The target is cytochrome c6, a small heme protein that carries electrons in photosynthesis. The site on it combines a helical patch around A41 and C42 with loops spanning A49 to P52 and N81 to R89 in the following sequence: MRSILIFCSLLVTLLFTNPTENTFAGDLTAGEQIFNANCSACHAGGNNAIMPEKTLKKDILSDNNMNNITAITNQVKNGKNAMPAFGGRLADEDIENVATYVLDQSEKGWE

The starting binder is a nanobody, numbered sequentially rather than by an antibody scheme: DVQLVESGGGLVQPGGSLRLSCAASESIFGIKLMAWYRQGPGEQRELVAVIFSNGLTGYADSVKGRFTISRDNAKNMVYLLMSNLRPEDTAVYYCNRKAKGPWGQGTQVTVSS

Predicted complex (target, then binder):
Amino acid sequence: MRSILIFCSLLVTLLFTNPTENTFAGDLTAGEQIFNANCSACHAGGNNAIMPEKTLKKDILSDNNMNNITAITNQVKNGKNAMPAFGGRLADEDIENVATYVLDQSEKGWE
Amino acid sequence: DVQLVESGGGLVQPGGSLRLSCAASESIFGIKLMAWYRQGPGEQRELVAVIFSNGLTGYADSVKGRFTISRDNAKNMVYLLMSNLRPEDTAVYYCNRKAKGPWGQGTQVTVSS
Repeated sequence: MRSILIFCSLLVTLLFTNPTENTFAGDLTAGEQIFNANCSACHAGGNNAIMPEKTLKKDILSDNNMNNITAITNQVKNGKNAMPAFGGRLADEDIENVATYVLDQSEKGWE
Repeated sequence: DVQLVESGGGLVQPGGSLRLSCAASESIFGIKLMAWYRQGPGEQRELVAVIFSNGLTGYADSVKGRFTISRDNAKNMVYLLMSNLRPEDTAVYYCNRKAKGPWGQGTQVTVSS
């Protein structure tokens, strides 16, 4: 009986120490890797090497109604103007991860 | 410093075709992207097409389906094959690795209406 109470106390302690935010760290890490491999040739630091006014900075995303995951995901998947379409080259999950990374970085100022 | 020289422009009828060439002074093998831009009379320079070292391409909506960008790493060449040309395609065409200079002399394309 005392050993069961000690194990239950340890289990409750472990449950309280599990951070609720670990899933976001995994998605952002995957998103960064995808960004560096596929996007940084043009978008390093949230810039745009080929169309300098079309940046991934917070104010530019907001002005273009691109400050949300759905809009970013759609553009990465389908392309736009000279930006290539990544649908069929990246899985839908990878596209969502990179979109999450882009939005997160835009809020942080591309630190 | 990589020098880029554009050539292959000329006078062409609407509906015609032209192939522009961009000769690099050094190997382009490690260059991650190359692009074509154009500038019409009194207009700002605009992006036309981009090609990445992995073979991905992108096109301005105004030329999509009519223009094809390609690269030949062995010859240090980037090409723009232009088909079904229209009067609004009249411009000086430039190749570059980015939207910021330096720019070459470009090659004039004139599509007579």

All structures and changes in binding described here are computed predictions, not laboratory measurements. Each candidate is built on the template, the best design up to that point, and compared with it.

For the L56E/T57V candidate, predicted affinity falls sharply relative to the starting template. In the template, L56 of the binder's CDR2 packs against target P84, F86 and R89, while binder T57 only grazes target P84. The candidate has no reliable pose. A carboxylate probably suits the proline and phenyl rings poorly, despite the nearby arginine, but the substitutions are not tested separately.

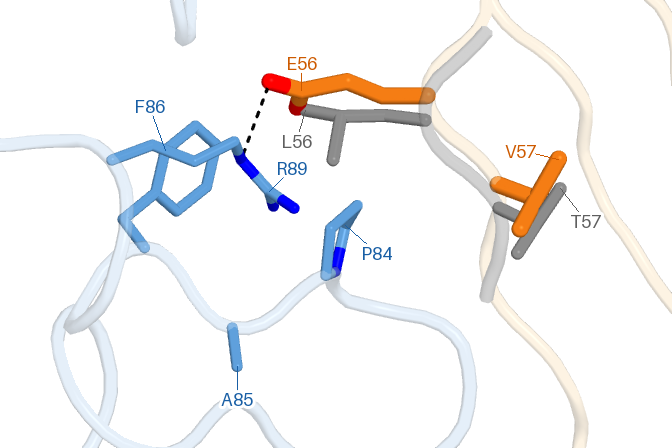
L56E and T57V near target P84, A85, F86 and R89, with old side chains gray, new ones orange and target residues blue. Throughout, dashed lines are the polar contacts of just the one model drawn; the text follows the consensus of the predictions, so the two can differ.

According to the structural model, F52M increases binding. In CDR2, F52 lies against target A41 and P84, whereas methionine packs on target F86. Binder N54 gains packing and a backbone hydrogen bond with target R89, although binder L33 loses contact with target A41. The flexible side chain may let CDR2 settle closer to this loop. F52M enters the template.

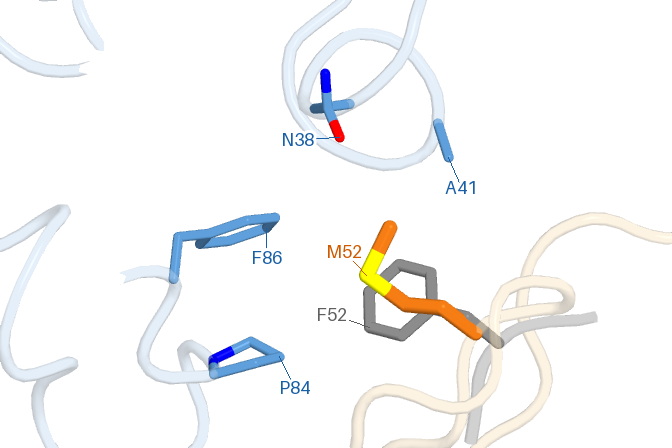
F52M with target N38, A41, P84 and F86.

Y59W with A99I yields a binder predicted to grip far less firmly than the template. Binder position 59, in CDR2, retains its backbone hydrogen bond to target A82. In CDR3, isoleucine keeps alanine's backbone bond to target A49 and its packing on target P52, but loses target I50. Binder framework residue Y37 also loses its hydrogen bond to that residue's backbone, suggesting that added bulk displaces the binder from this loop.

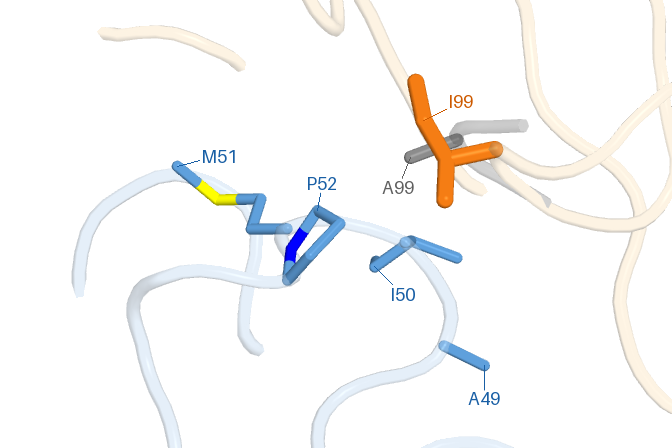
A99I with target A49, I50, M51 and P52.

With L33I and Y59S, predicted affinity rises. In CDR1, L33 contacts target C42 and I50, while isoleucine packs on target A41 and C42, so its branching may suit the helical patch. Serine only brushes target N81 and A82, without tyrosine's backbone bond, and binder framework residue D61 gains packing on target N81. Neither substitution can be credited alone, and both are carried forward.

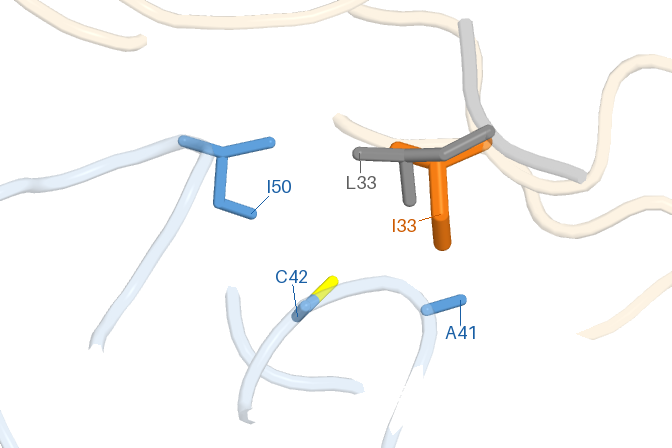
L33I with target A41, C42 and I50.

In the model, L56D combined with A99I greatly decreases binding. No dependable pose emerges to replace the packing of binder L56 on target P84, F86 and R89, or of binder A99 on target I50 and P52. Charge at the former position and bulk at the latter could each be responsible.

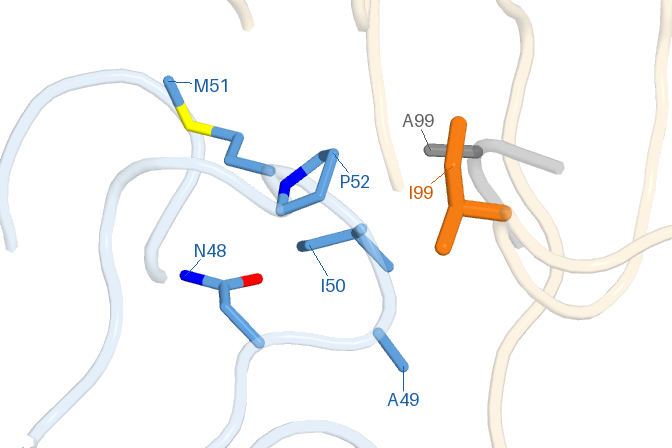
A99I with target N48, A49, I50, M51 and P52.

V50M with G55P, both in CDR2, gives a binder expected to grip more firmly. Binder V50 packs only on target I50, whereas the longer methionine also reaches target P84, bridging the nonpolar faces of the two loops. Binder M52 gives up a contact that it makes with target P84 in the current template. Proline lightly touches target R89, where glycine has no steady contact, and may stiffen the CDR2 turn. Their contributions are unresolved, and both join the template.

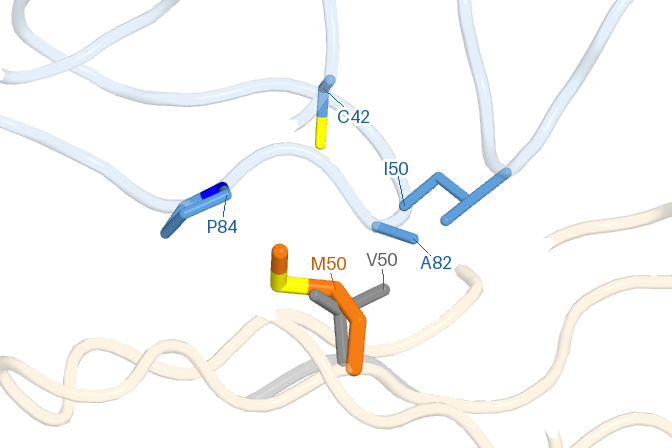
V50M with target C42, I50, A82 and P84.

For the N54S/K98P candidate, computed affinity drops steeply. Serine in CDR2 preserves the backbone bond to target R89 but not asparagine's packing, and binder M52 leaves target F86. Proline in CDR3 packs on target A49 and I50, which lysine merely skims, yet the hydrogen bonds from binder A99 to target A49 and binder Y37 to target I50 disappear. Proline may distort the backbone that aligns CDR3 with this loop.

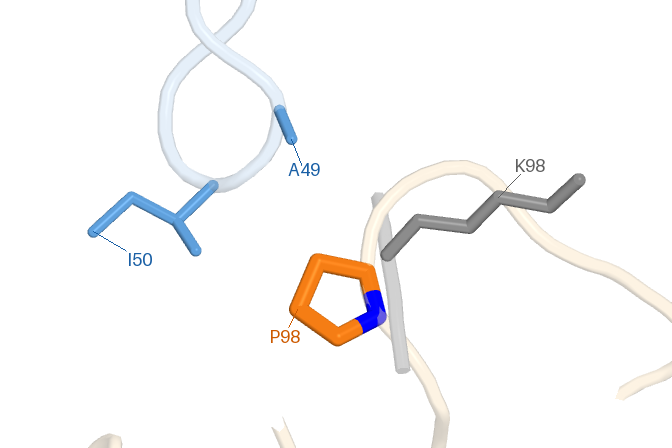
K98P with target A49 and I50.

The model indicates that S59L leaves binding essentially unaffected. In the current template, binder S59 does form a backbone hydrogen bond with target A82, while leucine makes only glancing contact with target N81 and A82. That bond thus appears dispensable, and the template keeps serine.

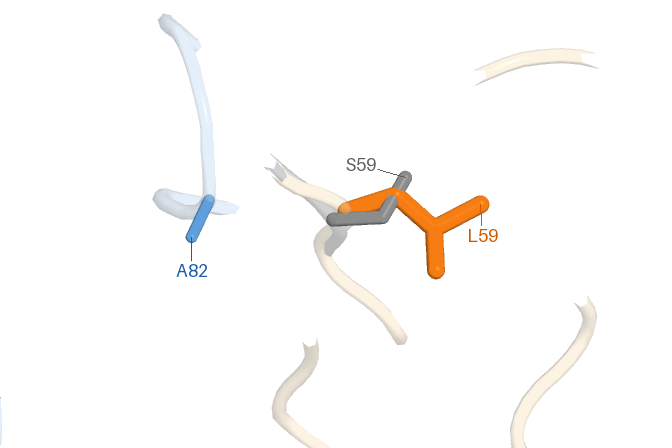
S59L beside target A82.

S59W produces a binder predicted to hold the target less firmly. The backbone bond to target A82 survives, but binder framework residue K64 loses its hydrogen bond to the backbone of target N81. The large indole may disturb the neighboring framework where serine and leucine do not, consistent with both earlier results for aromatic residues here.

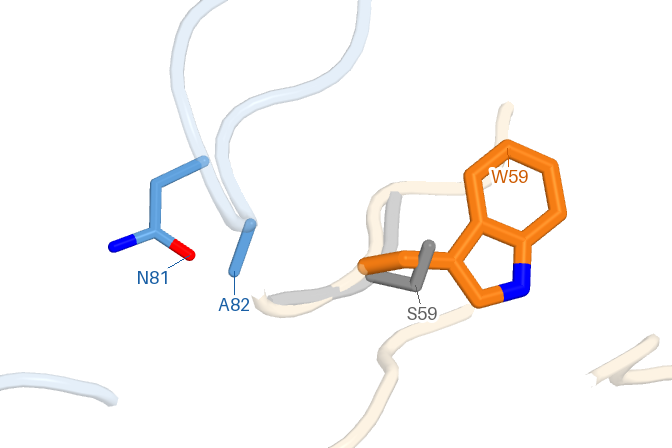
S59W with target N81 and A82.

For A99V, predicted affinity falls. Like isoleucine, valine retains the backbone bond to target A49 and the contact with target P52 but loses alanine's packing on target I50. This isolated substitution suggests that a branched side chain is too large for the close approach of CDR3.

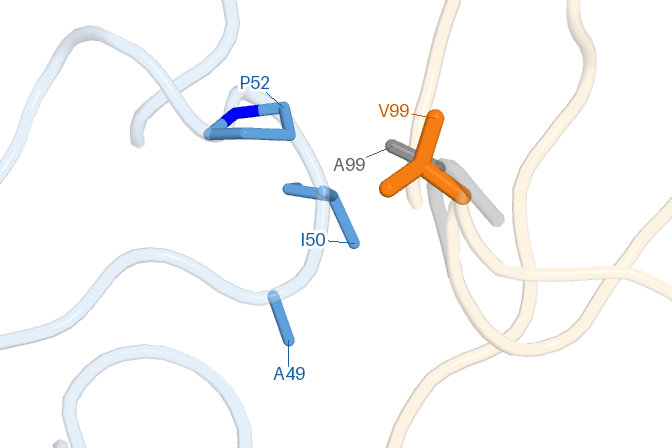
A99V with target A49, I50 and P52.

According to the model, G58D with A99G strongly decreases binding. In the template, G58 of CDR2 lies just within reach of target A82 and P84, and binder A99 fits against target I50 and P52. The candidate cannot be placed with confidence. Aspartate adds bulk and charge, while glycine removes a packing methyl group and may loosen CDR3.

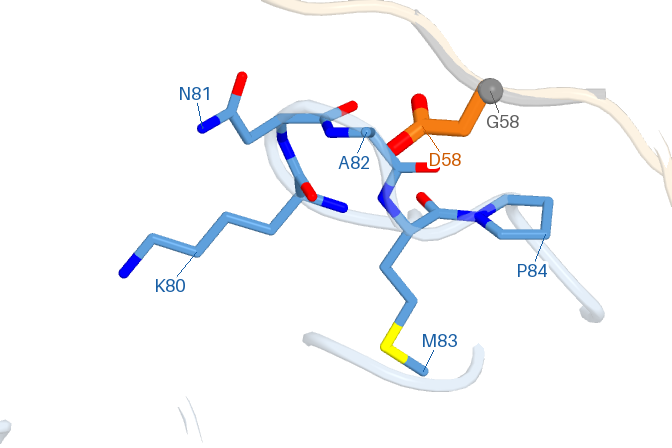
G58D, laid onto the template's pose, with target K80, N81, A82, M83 and P84.

I33V with T57A yields a binder expected to grip about as firmly as the template, which is retained. Valine preserves isoleucine's packing on target A41 and C42, and alanine, like threonine, only grazes target P84. The backbone bond between binder S59 and target A82 is lost, again at no evident cost.

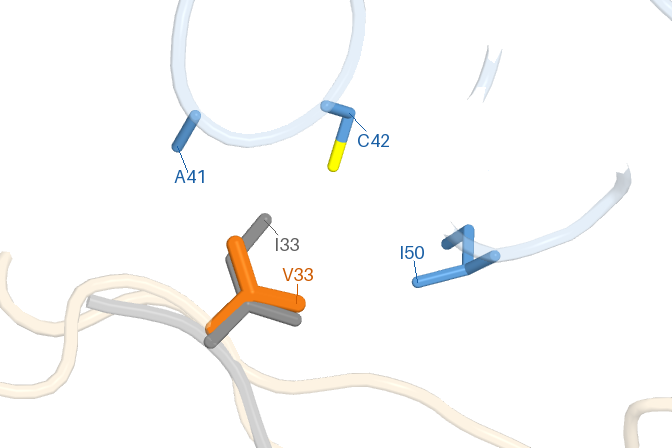
I33V with target A41, C42 and I50.

With K32M and M50G, predicted affinity falls greatly. Binder position 32, in CDR1, packs on target A41 as either lysine or methionine. Glycine, however, abandons target I50 and P84 and scarcely reaches target A82. Binder I33 shifts from target A41 to I50, binder M52 gains target P84, binder S59 switches its backbone bond from target A82 to N81, and binder D61 stops packing on target N81. These shifts probably fail to compensate for a central cavity, although M50G is not isolated.

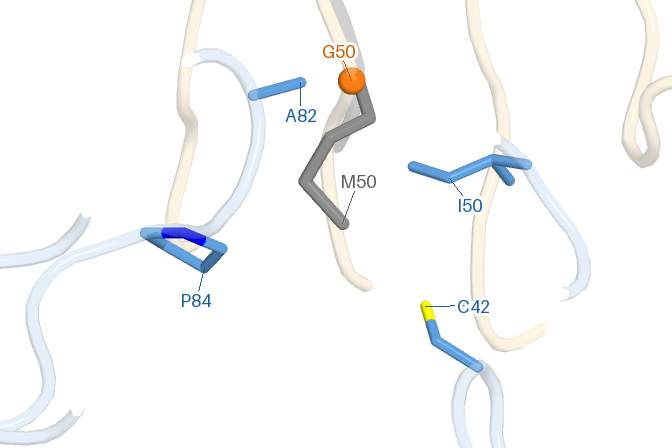
M50G with target C42, I50, A82 and P84.

In the model, N54D together with L56Y decreases binding. Aspartate loses asparagine's packing and backbone bond with target R89, and forms no steady salt bridge despite its charge. Tyrosine keeps leucine's contacts with target F86 and R89 but not P84, and binder M52 separates from target F86. The pair seems to loosen the fit of CDR2.

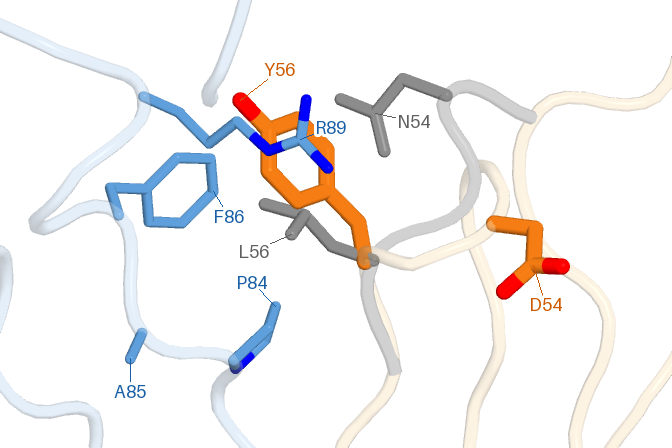
L56Y and N54D with target P84, A85, F86 and R89.

I33V with N54F gives a binder predicted to hold about as firmly as the template. Valine here retains target C42 but not A41. Phenylalanine exchanges the backbone bond to target R89 for broader packing on target N38, F86 and R89, while binder M52 loses target F86. Gains and losses may cancel, and neither substitution is adopted.

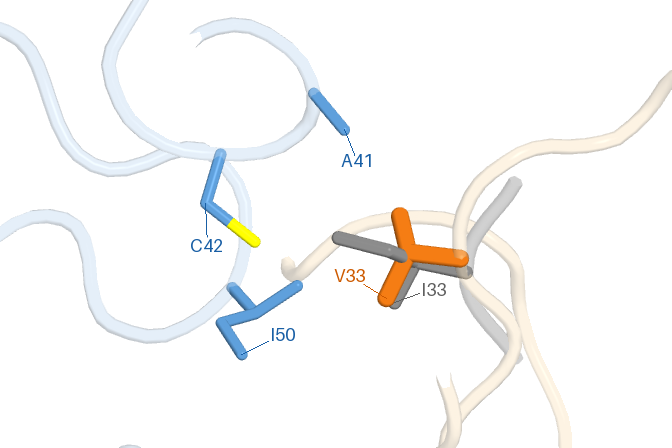
I33V with target A41, C42 and I50.

For G58D, computed affinity falls sharply. The glycine's light contact with target A82 and P84 gives way to no reliable pose. Aspartate alone therefore suffices for a large predicted loss, perhaps because it crowds the target loop or buries a charge. The cost of A99G in the earlier pairing remains unknown.

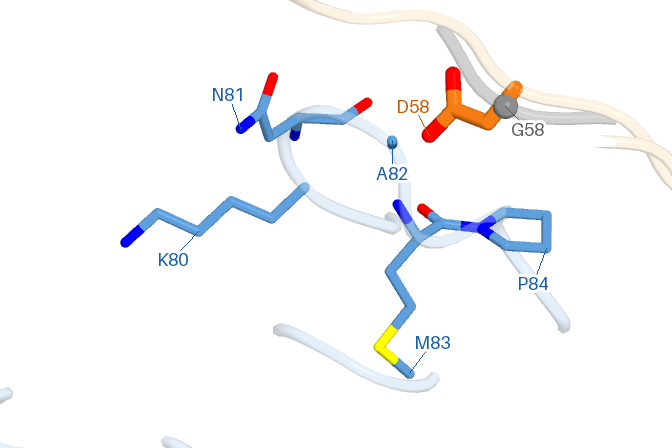
G58D with target K80, N81, A82, M83 and P84.

The best design carries L33I, V50M, F52M, G55P and Y59S. It has a confidently modelled interface and is predicted to bind far better than the starting nanobody: DVQLVESGGGLVQPGGSLRLSCAASESIFGIKIMAWYRQGPGEQRELVAMIMSNPLTGSADSVKGRFTISRDNAKNMVYLLMSNLRPEDTAVYYCNRKAKGPWGQGTQVTVSS

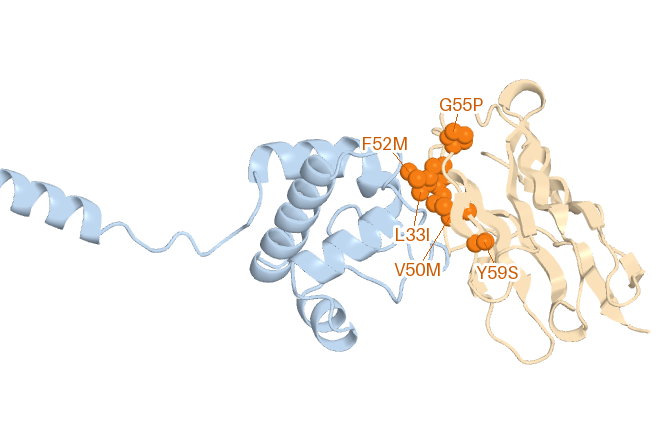
The final complex, with the target pale blue, the binder pale orange and side chains that differ from the start as orange spheres.

For this target, the predictions favor nonpolar packing bordered by hydrogen bonds to the target's backbone. On the binder, they favor methionine at 50 to span target I50 and P84, methionine at 52 against target F86, and leucine at 56 across target P84, F86 and R89. The helical patch accepts isoleucine or valine at binder position 33, alongside K32. Target R89 is served by asparagine at binder position 54, or comparably by phenylalanine, with proline at 55 adopted only together with M50. Binder framework residues complete the interface: L47 packs on target I50, M51 and A82, Y37 bonds to target I50, and D61 and K64 bond to target N81.

The predictions also favor glycine at binder position 58, alanine at 99, and serine or leucine at 59. They disfavor aspartate at 58, branched side chains at 99 and tryptophan at 59. On the evidence of paired substitutions only, acidic residues at binder positions 54 and 56, glycine at 50 and proline at 98 are also best avoided.